Reading the interface of an antibody Fv with a DUF2442 domain-containing protein

Target sequence: MNTLAIKFDDHAVDVSFTKTSLHFVLADGREISAPLEWFPRLRDATDDERKNWRFIGNGLGVHWSKIDEDVSVKALMKGTD

Starting Fv: VH: EVQLVESGGGLVQPGGSLRLSCAASGFTFSSSFMSWVRQAPGKGLEWVSVILDSGRTKYADSVKGRFTISRHNSKNTLYLQMNSLRAEDTAVYYCAREDFDLDVWGQGTTVTVSS VL: DIVMTQSPSFLSASVGDRVTITCRASQGGNYGFVAWYQQKPGKAPKLLIYAVDNLQSGVPSRFSGSGSGTEFTLTISSLQPEDFATYYCQQGSISRPPTFGQGTKLEIK

Co-folded model of the target and the binder:
Amino acid sequence: MNTLAIKFDDHAVDVSFTKTSLHFVLADGREISAPLEWFPRLRDATDDERKNWRFIGNGLGVHWSKIDEDVSVKALMKGTD
Amino acid sequence: EVQLVESGGGLVQPGGSLRLSCAASGFTFSSSFMSWVRQAPGKGLEWVSVILDSGRTKYADSVKGRFTISRHNSKNTLYLQMNSLRAEDTAVYYCAREDFDLDVWGQGTTVTVSS
Amino acid sequence: DIVMTQSPSFLSASVGDRVTITCRASQGGNYGFVAWYQQKPGKAPKLLIYAVDNLQSGVPSRFSGSGSGTEFTLTISSLQPEDFATYYCQQGSISRPPTFGQGTKLEIK
Repeated sequence: MNTLAIKFDDHAVDVSFTKTSLHFVLADGREISAPLEWFPRLRDATDDERKNWRFIGNGLGVHWSKIDEDVSVKALMKGTD
Repeated sequence: EVQLVESGGGLVQPGGSLRLSCAASGFTFSSSFMSWVRQAPGKGLEWVSVILDSGRTKYADSVKGRFTISRHNSKNTLYLQMNSLRAEDTAVYYCAREDFDLDVWGQGTTVTVSS
Repeated sequence: DIVMTQSPSFLSASVGDRVTITCRASQGGNYGFVAWYQQKPGKAPKLLIYAVDNLQSGVPSRFSGSGSGTEFTLTISSLQPEDFATYYCQQGSISRPPTFGQGTKLEIK
């Protein structure tokens, strides 16, 4: 078996929304979806507010300036907050 | 090299005013979140204020209504206007860049409020 | 407001010791937004650990962070002479104003 060294990289490189979910694409190719119901400010936000985001910590988190909300990718992976 | 350099500290009487400046270099200032943090002599760190890239500002309760944070993006400069100064405002004032956390700090400028 | 309480406030240790500093938040929900700073006398604080357990670039690997819920720790696995300083924990993000612990002074025994 040729074992590739799997290098996890938890930094997000993309953020998107479905009707019910917040979605991240990670630098190592993994994808994470979380229910929007966990984030009332994002759930209730307009499309304009949702698209107004930026990476923080080089993708370890995301900040939405118009609704003043932060999400940590690390917290989503561990199931806390 | 990322650098933050504070200036404008000094001795001032209670009720007086000072304006602190922080010159930034080595990063894209206009897209950064910038904060002031202070440290009274022999005491710990106290967050004072933040200004976001959007221009949104937040203040600690202890300084609300007296201090105003601002930025001039084309000059790569952060400001703190301090009015109605009190003895308890005596501290070293640090300029810091905030990303996930406060990742870059200046060396500080000392403000002394004394009769 | 979230109060961060560090223990111990003062610690005396020898070079080579394993040192652990604890920080407790008054409320839960801070995981992912806890940081640790080192400050030497007359100098600005320096970020050591961000996002609970991420090592800042340029920081030696003997420093590590851990924690969840309301309890977070900074560990120095083998204390070096340059590690004698005051250490602060901090909670908060851009959306929630940061608060700092009161500090832990680490001195040579």

The site on this DUF2442 domain-containing protein spans strand residues R54, I56, L60, G61, H63 and D68 to S72, helical K74, A75 and K78, and loop residues G57, N58, S65, K66, T80 and D81. Binder residues are marked HC (heavy chain) or LC (light chain), and unmarked residues belong to the target. Numbering is sequential along each chain. Nothing here was made or tested: all structures and binding effects are predictions.

Each mutant is built on and compared with the template, the best design so far. Its replacements arrive together, so their individual effects can only be inferred.

1. HC F33 in CDR-H1 packs against R54 and H63, while HC L52 in CDR-H2 grazes H63. What do HC F33D and HC L52M do? Result: The pair is predicted to be very harmful, and the mutant cannot be placed reliably. Aspartate might attract R54, but probably cannot replace the ring's broad packing surface.

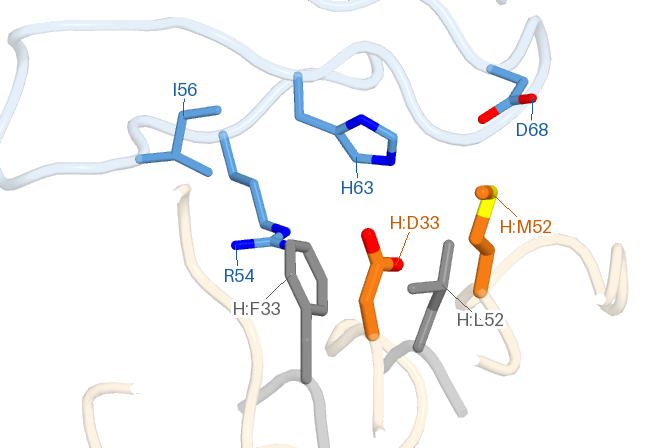
HC F33D and HC L52M near R54, I56 and H63, with old side chains gray, new ones orange and target residues blue. The close-ups each come from a single predicted structure, whose polar contacts are dashed; the discussion ignores those that don't recur across predictions.

2. LC G32 in CDR-L1 just reaches S72. How does LC G32L fare with HC F33L, which keeps a hydrophobic group at the R54/H63 contact? Result: The mutant is a far poorer predicted binder, with an uncertain pose. Leucine may pack less well than a flat ring, or crowd the space glycine leaves.

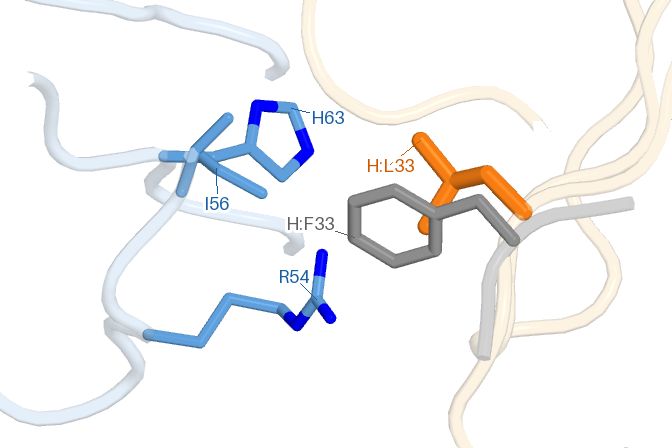
HC F33L beside R54, I56 and H63.

3. In CDR-L3, LC S93 hydrogen-bonds to D70, and LC I94 packs on H63 while its backbone bonds to D70. What follows from LC S93N and LC I94R? Result: The prediction is strongly deleterious and gives no dependable binding mode. Longer side chains may upset the loop's fit around D70.

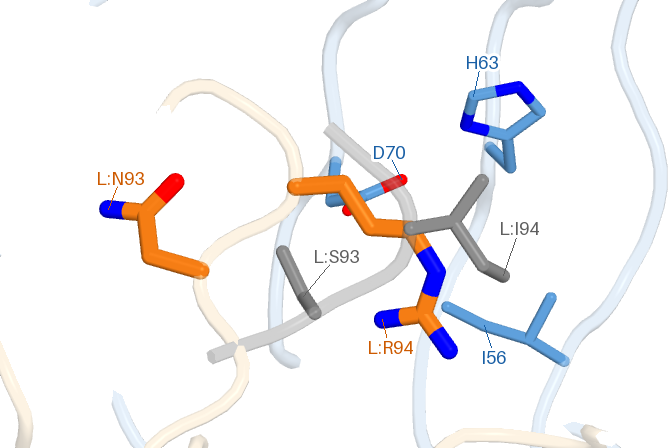
LC S93N and LC I94R on the template's pose, with I56, H63 and D70.

4. HC D99 in CDR-H3 rests on I56 and hydrogen-bonds to the G57 backbone. What if HC D99N joins LC G32H, next to S72? Result: This mutant falls far behind in the prediction, its position unresolved. Neutral asparagine may accept that bond more weakly, or histidine may be too bulky.

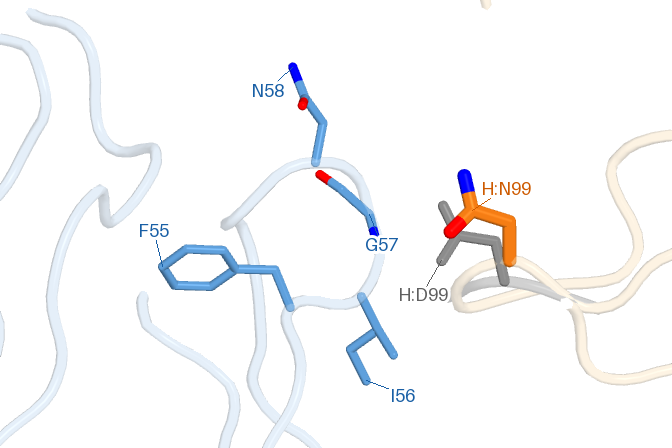
HC D99N on the template's pose, near I56, G57 and N58.

5. In CDR-L1, LC Y31 packs on T80 and LC G28 has no lasting contact. What is the effect of LC G28N and LC Y31K? Result: The pair is predicted to be beneficial, and the mutant becomes the template. LC N28 stays clear of the target, while LC K31 lightly touches E69, S72 and A75. Its positive charge may suit the acidic residues nearby, though no salt bridge appears.

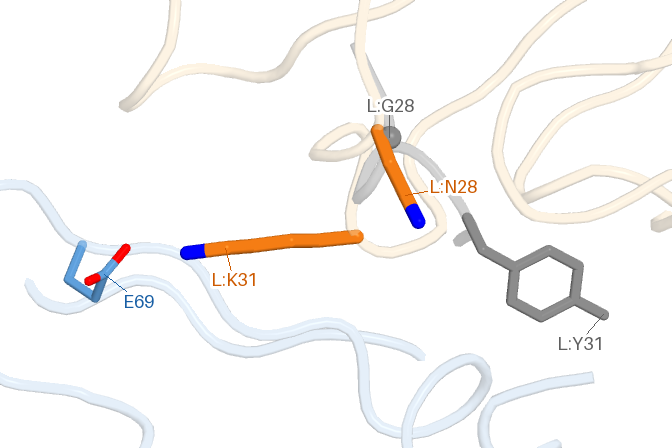
LC Y31K and LC G28N with E69, the old binder overlaid on the new pose.

6. HC D53 in CDR-H2 forms a salt bridge with R54, LC G32 brushes S72 and A75, and LC S95 packs along D68 to D70, hydrogen-bonding to D70. What about HC D53Y, LC G32S and LC S95R? Result: They are predicted to be highly deleterious, and no convincing complex emerges. Tyrosine cannot form the salt bridge, and arginine, despite its complementary charge, may not fit serine's niche.

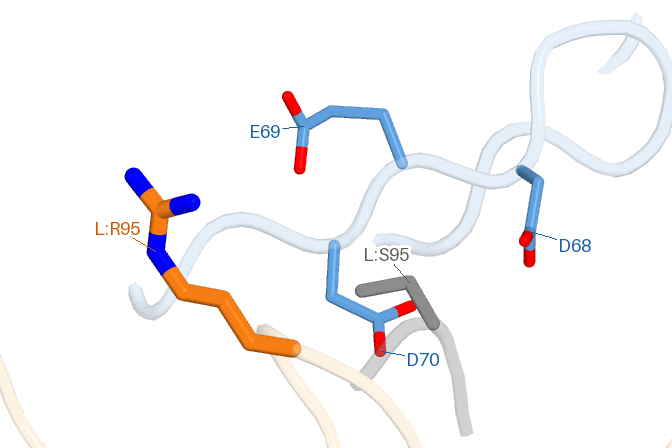
LC S95R on the template's pose, beside D68, E69 and D70.

7. HC F33 lies against R54 and H63, and LC S93 bonds to D70. How do HC F33H and LC S93L compare? Result: The mutant is a much poorer predicted binder whose docking is unclear. Leucine lacks the hydroxyl for D70, and histidine's smaller, polar ring may be an inadequate substitute.

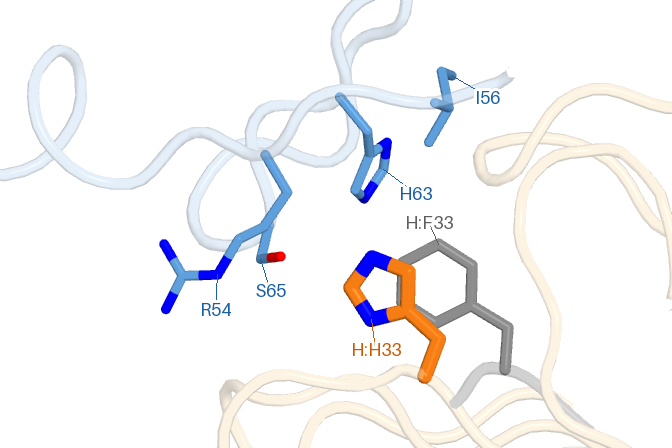
HC F33H with R54, I56, H63 and S65.

8. HC R56 in CDR-H2 packs on D68 and forms a salt bridge with it. What happens with HC R56Y plus LC G32N, near S72 and A75? Result: Predicted binding is far poorer, without a trustworthy pose. Removing a positive charge opposite D68 is a plausible cause, as is enlarging the glycine.

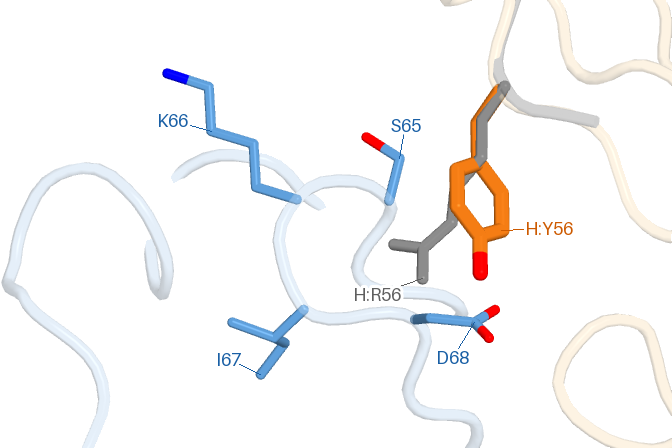
HC R56Y near S65, K66 and D68.

9. LC A51 in CDR-L2 skims L60 and K74. What does LC A51N do alongside HC F33Q, at the R54/H63 contact? Result: The mutant comes out behind in the prediction. LC N51 bonds to S72 and packs on K74, but HC Q33 hardly reaches R54, and HC S31 loses its backbone bond to R54. The gains apparently do not repay the lost packing.

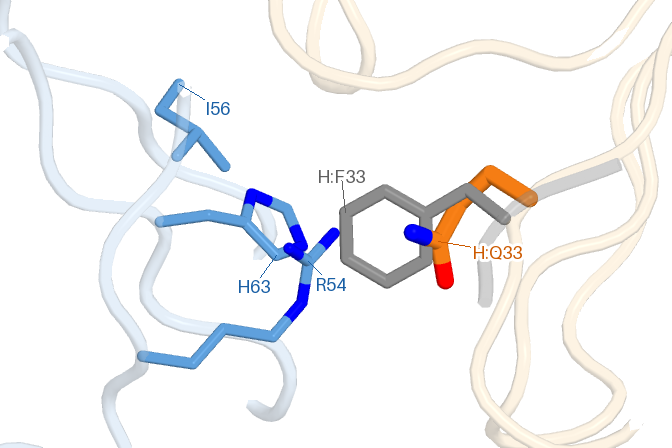
HC F33Q facing R54, I56 and H63.

10. HC S31 bonds to R54 through its backbone, HC D53 pairs with R54, and framework residue LC Y50 packs on L60. What do HC S31Y, HC D53N and LC Y50H bring? Result: The trio is predicted to be very harmful, leaving the arrangement in doubt. Asparagine keeps aspartate's shape without its charge, which may weaken the hold on R54.

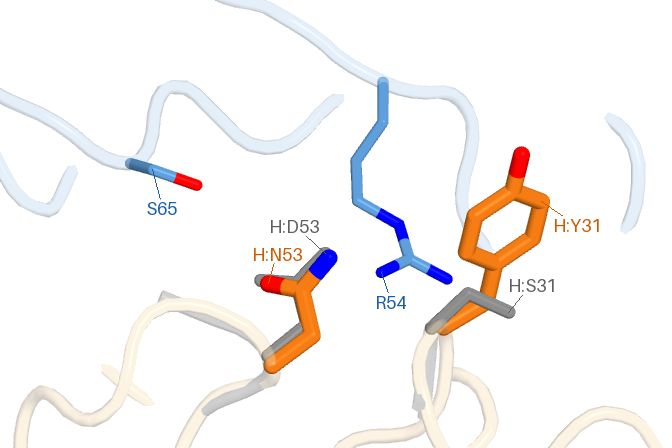
HC D53N and HC S31Y on the template's pose, with R54 and S65.

11. HC F100 in CDR-H3 covers I56, G57, L60, G61 and S72. How does HC F100N fare with HC S31E, whose position bonds to R54? Result: The mutant trails far behind in the prediction. HC E31 keeps the backbone bond, but HC N100 packs only on I56. New hydrogen bonds elsewhere seem unable to compensate for uncovering a largely nonpolar patch.

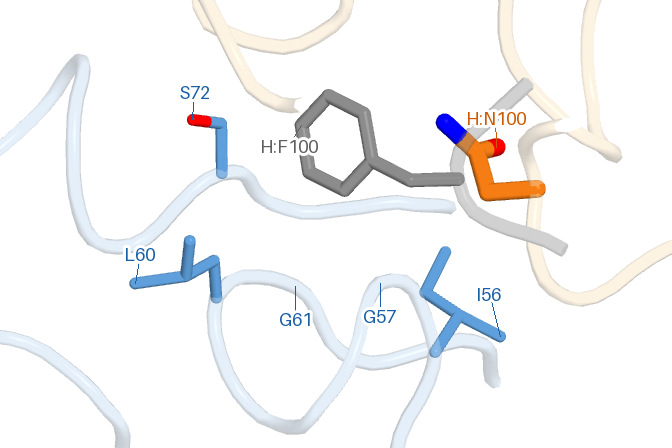
HC F100N among I56, G57, L60, G61 and S72.

12. LC N54 in CDR-L2 hydrogen-bonds to K74, while LC P98 in CDR-L3 makes no regular contact. What do LC N54T and LC P98I change? Result: They are predicted to be helpful, and both enter the template. LC T54 keeps the K74 bond, LC I98 stays off the target, and HC R56 gains a bond to the S65 backbone. A subtle adjustment of fit may be responsible.

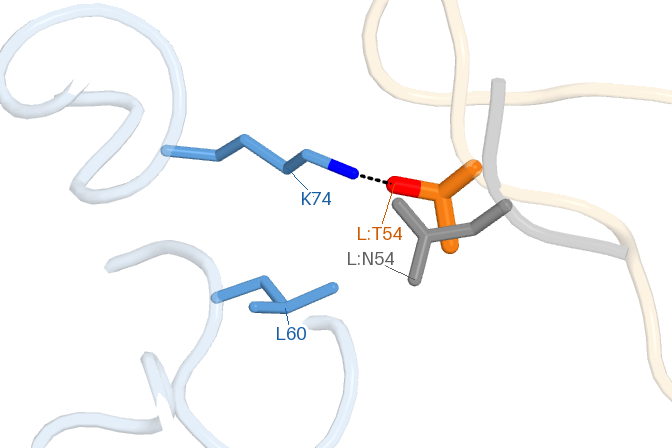
LC N54T next to L60 and K74.

13. HC R56 now engages S65 and D68, and LC S95 lines D68 to D70. What comes of HC R56F with LC S95G? Result: This is a far poorer predicted binder. HC F56 only brushes D68, and LC G95 retains just its backbone bond to D70. The acidic stretch probably needs the charge, the hydroxyl or both.

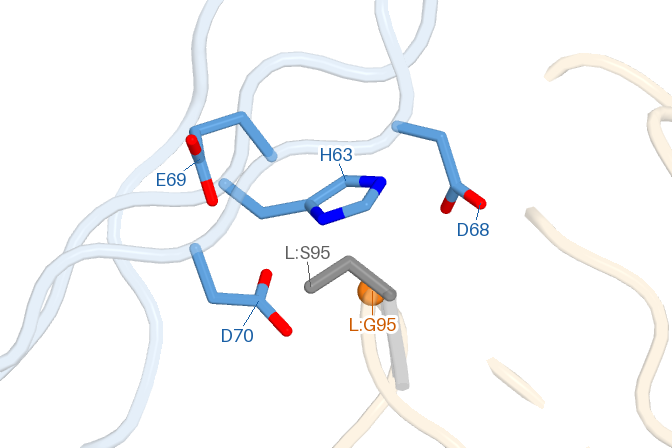
LC S95G with H63, D68, E69 and D70.

14. HC E98 and HC D101 in CDR-H3, and LC Q56 in CDR-L2, have no persistent target contacts. What do HC E98L, HC D101S and LC Q56E do? Result: The mutant comes out ahead in the prediction and becomes the template. The new residues also lack steady contacts, so the interface offers no explanation. Removing two charges might help settle CDR-H3.

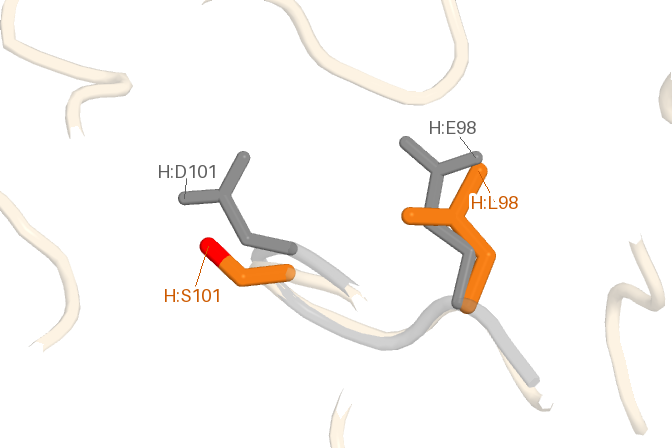
HC E98L and HC D101S, with no target residue close enough to draw.

15. LC G32 grazes S72, A75 and D81, and LC S93 bonds to D70. What is the effect of LC G32D and LC S93N? Result: The pair is predicted to be strongly deleterious. LC D32 packs on A75 and forms a salt bridge with K78, but LC N93 merely packs on D70. LC S95 loses a bond to the D70 backbone and LC R96 its salt bridge with E69, suggesting a disturbed CDR-L3.

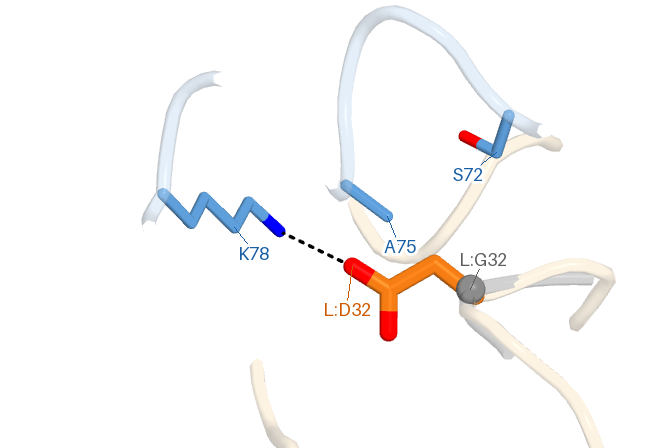
LC G32D near S72, A75 and K78.

16. HC L52 skims H63, HC D99 engages I56 and G57, and LC Y50 packs on L60. How do HC L52W, HC D99Q and LC Y50S perform? Result: The prediction puts this mutant far behind. HC W52 packs on and bonds to H63, but HC Q99 and LC S50 scarcely reach their partners, and HC F100 leaves G57. Loosening around I56 to L60 likely outweighs the gain.

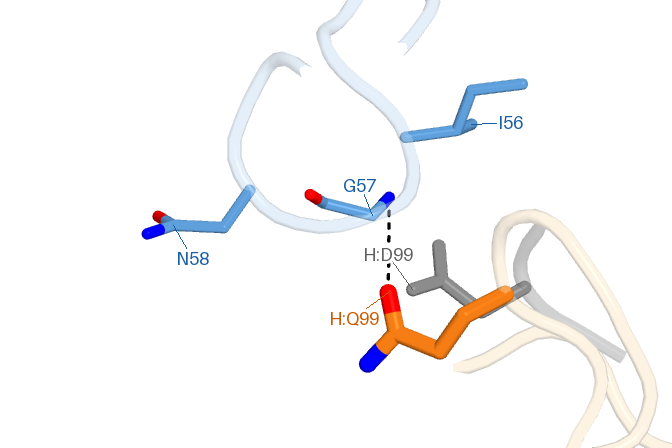
HC D99Q beside I56, G57 and N58.

17. LC T54 packs on L60 and bonds to K74. What if LC T54I accompanies HC D99T, at the I56/G57 contact? Result: The combination is predicted to be very harmful. HC T99 loses steady contact, HC F100 again leaves G57, and LC I54 only packs on K74. Both positions give up hydrogen bonds, which may account for the drop.

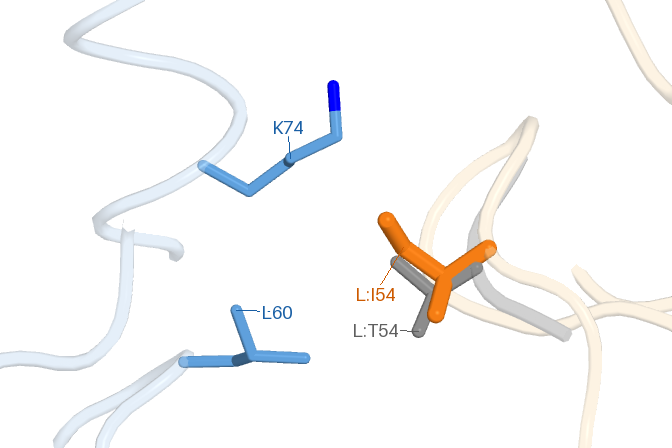
LC T54I with L60 and K74.

18. HC S31 bonds to R54, and LC S95 makes several bonds to D70. What follows from HC S31D and LC S95Y? Result: The mutant is a much poorer predicted binder. HC D31 preserves the backbone bond. LC Y95 packs on R41 and D68 but holds D70 only through its backbone, probably because its hydroxyl sits too far out.

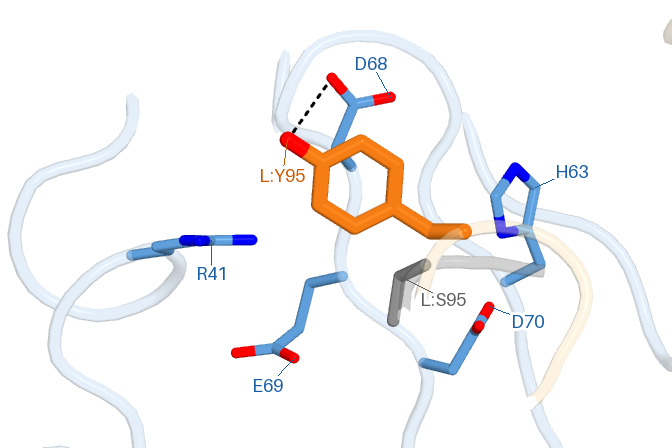
LC S95Y with R41, H63, D68, E69 and D70.

The best design is mutant 14, a far better predicted binder than the start, with a confidently modelled interface. It carries HC E98L and HC D101S, together with LC G28N, LC Y31K, LC N54T, LC Q56E and LC P98I.

Final Fv: VH: EVQLVESGGGLVQPGGSLRLSCAASGFTFSSSFMSWVRQAPGKGLEWVSVILDSGRTKYADSVKGRFTISRHNSKNTLYLQMNSLRAEDTAVYYCARLDFSLDVWGQGTTVTVSS VL: DIVMTQSPSFLSASVGDRVTITCRASQNGNKGFVAWYQQKPGKAPKLLIYAVDTLESGVPSRFSGSGSGTEFTLTISSLQPEDFATYYCQQGSISRPITFGQGTKLEIK

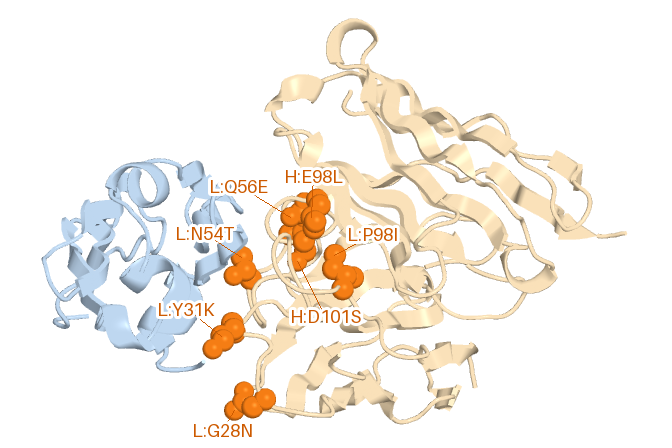
The final complex, with the target pale blue, the binder pale orange and side chains that differ from the start as orange spheres.

The predictions favor keeping the central contacts and adjusting their surroundings. On the target's nonpolar surfaces, they favor phenylalanine at HC 33 against R54 and H63, phenylalanine at HC 100 and LC 33 around I56, isoleucine at LC 94, and tyrosine at LC 50 on L60. Charges are matched: HC D53 meets R54, HC R56 and HC K58 meet D68, LC R96 meets E69, and LC D53 meets K74 and K78. Short polar side chains supply hydrogen bonds, with LC S93 and LC S95 at D70, HC D99 at the G57 backbone and LC T54 at K74.

Although no replacement is tried alone, the predictions argue against shrinking the aromatic contacts, removing the paired charges, altering the D70 serines or enlarging LC G32. A new contact is of little predicted value when established ones are lost along with it.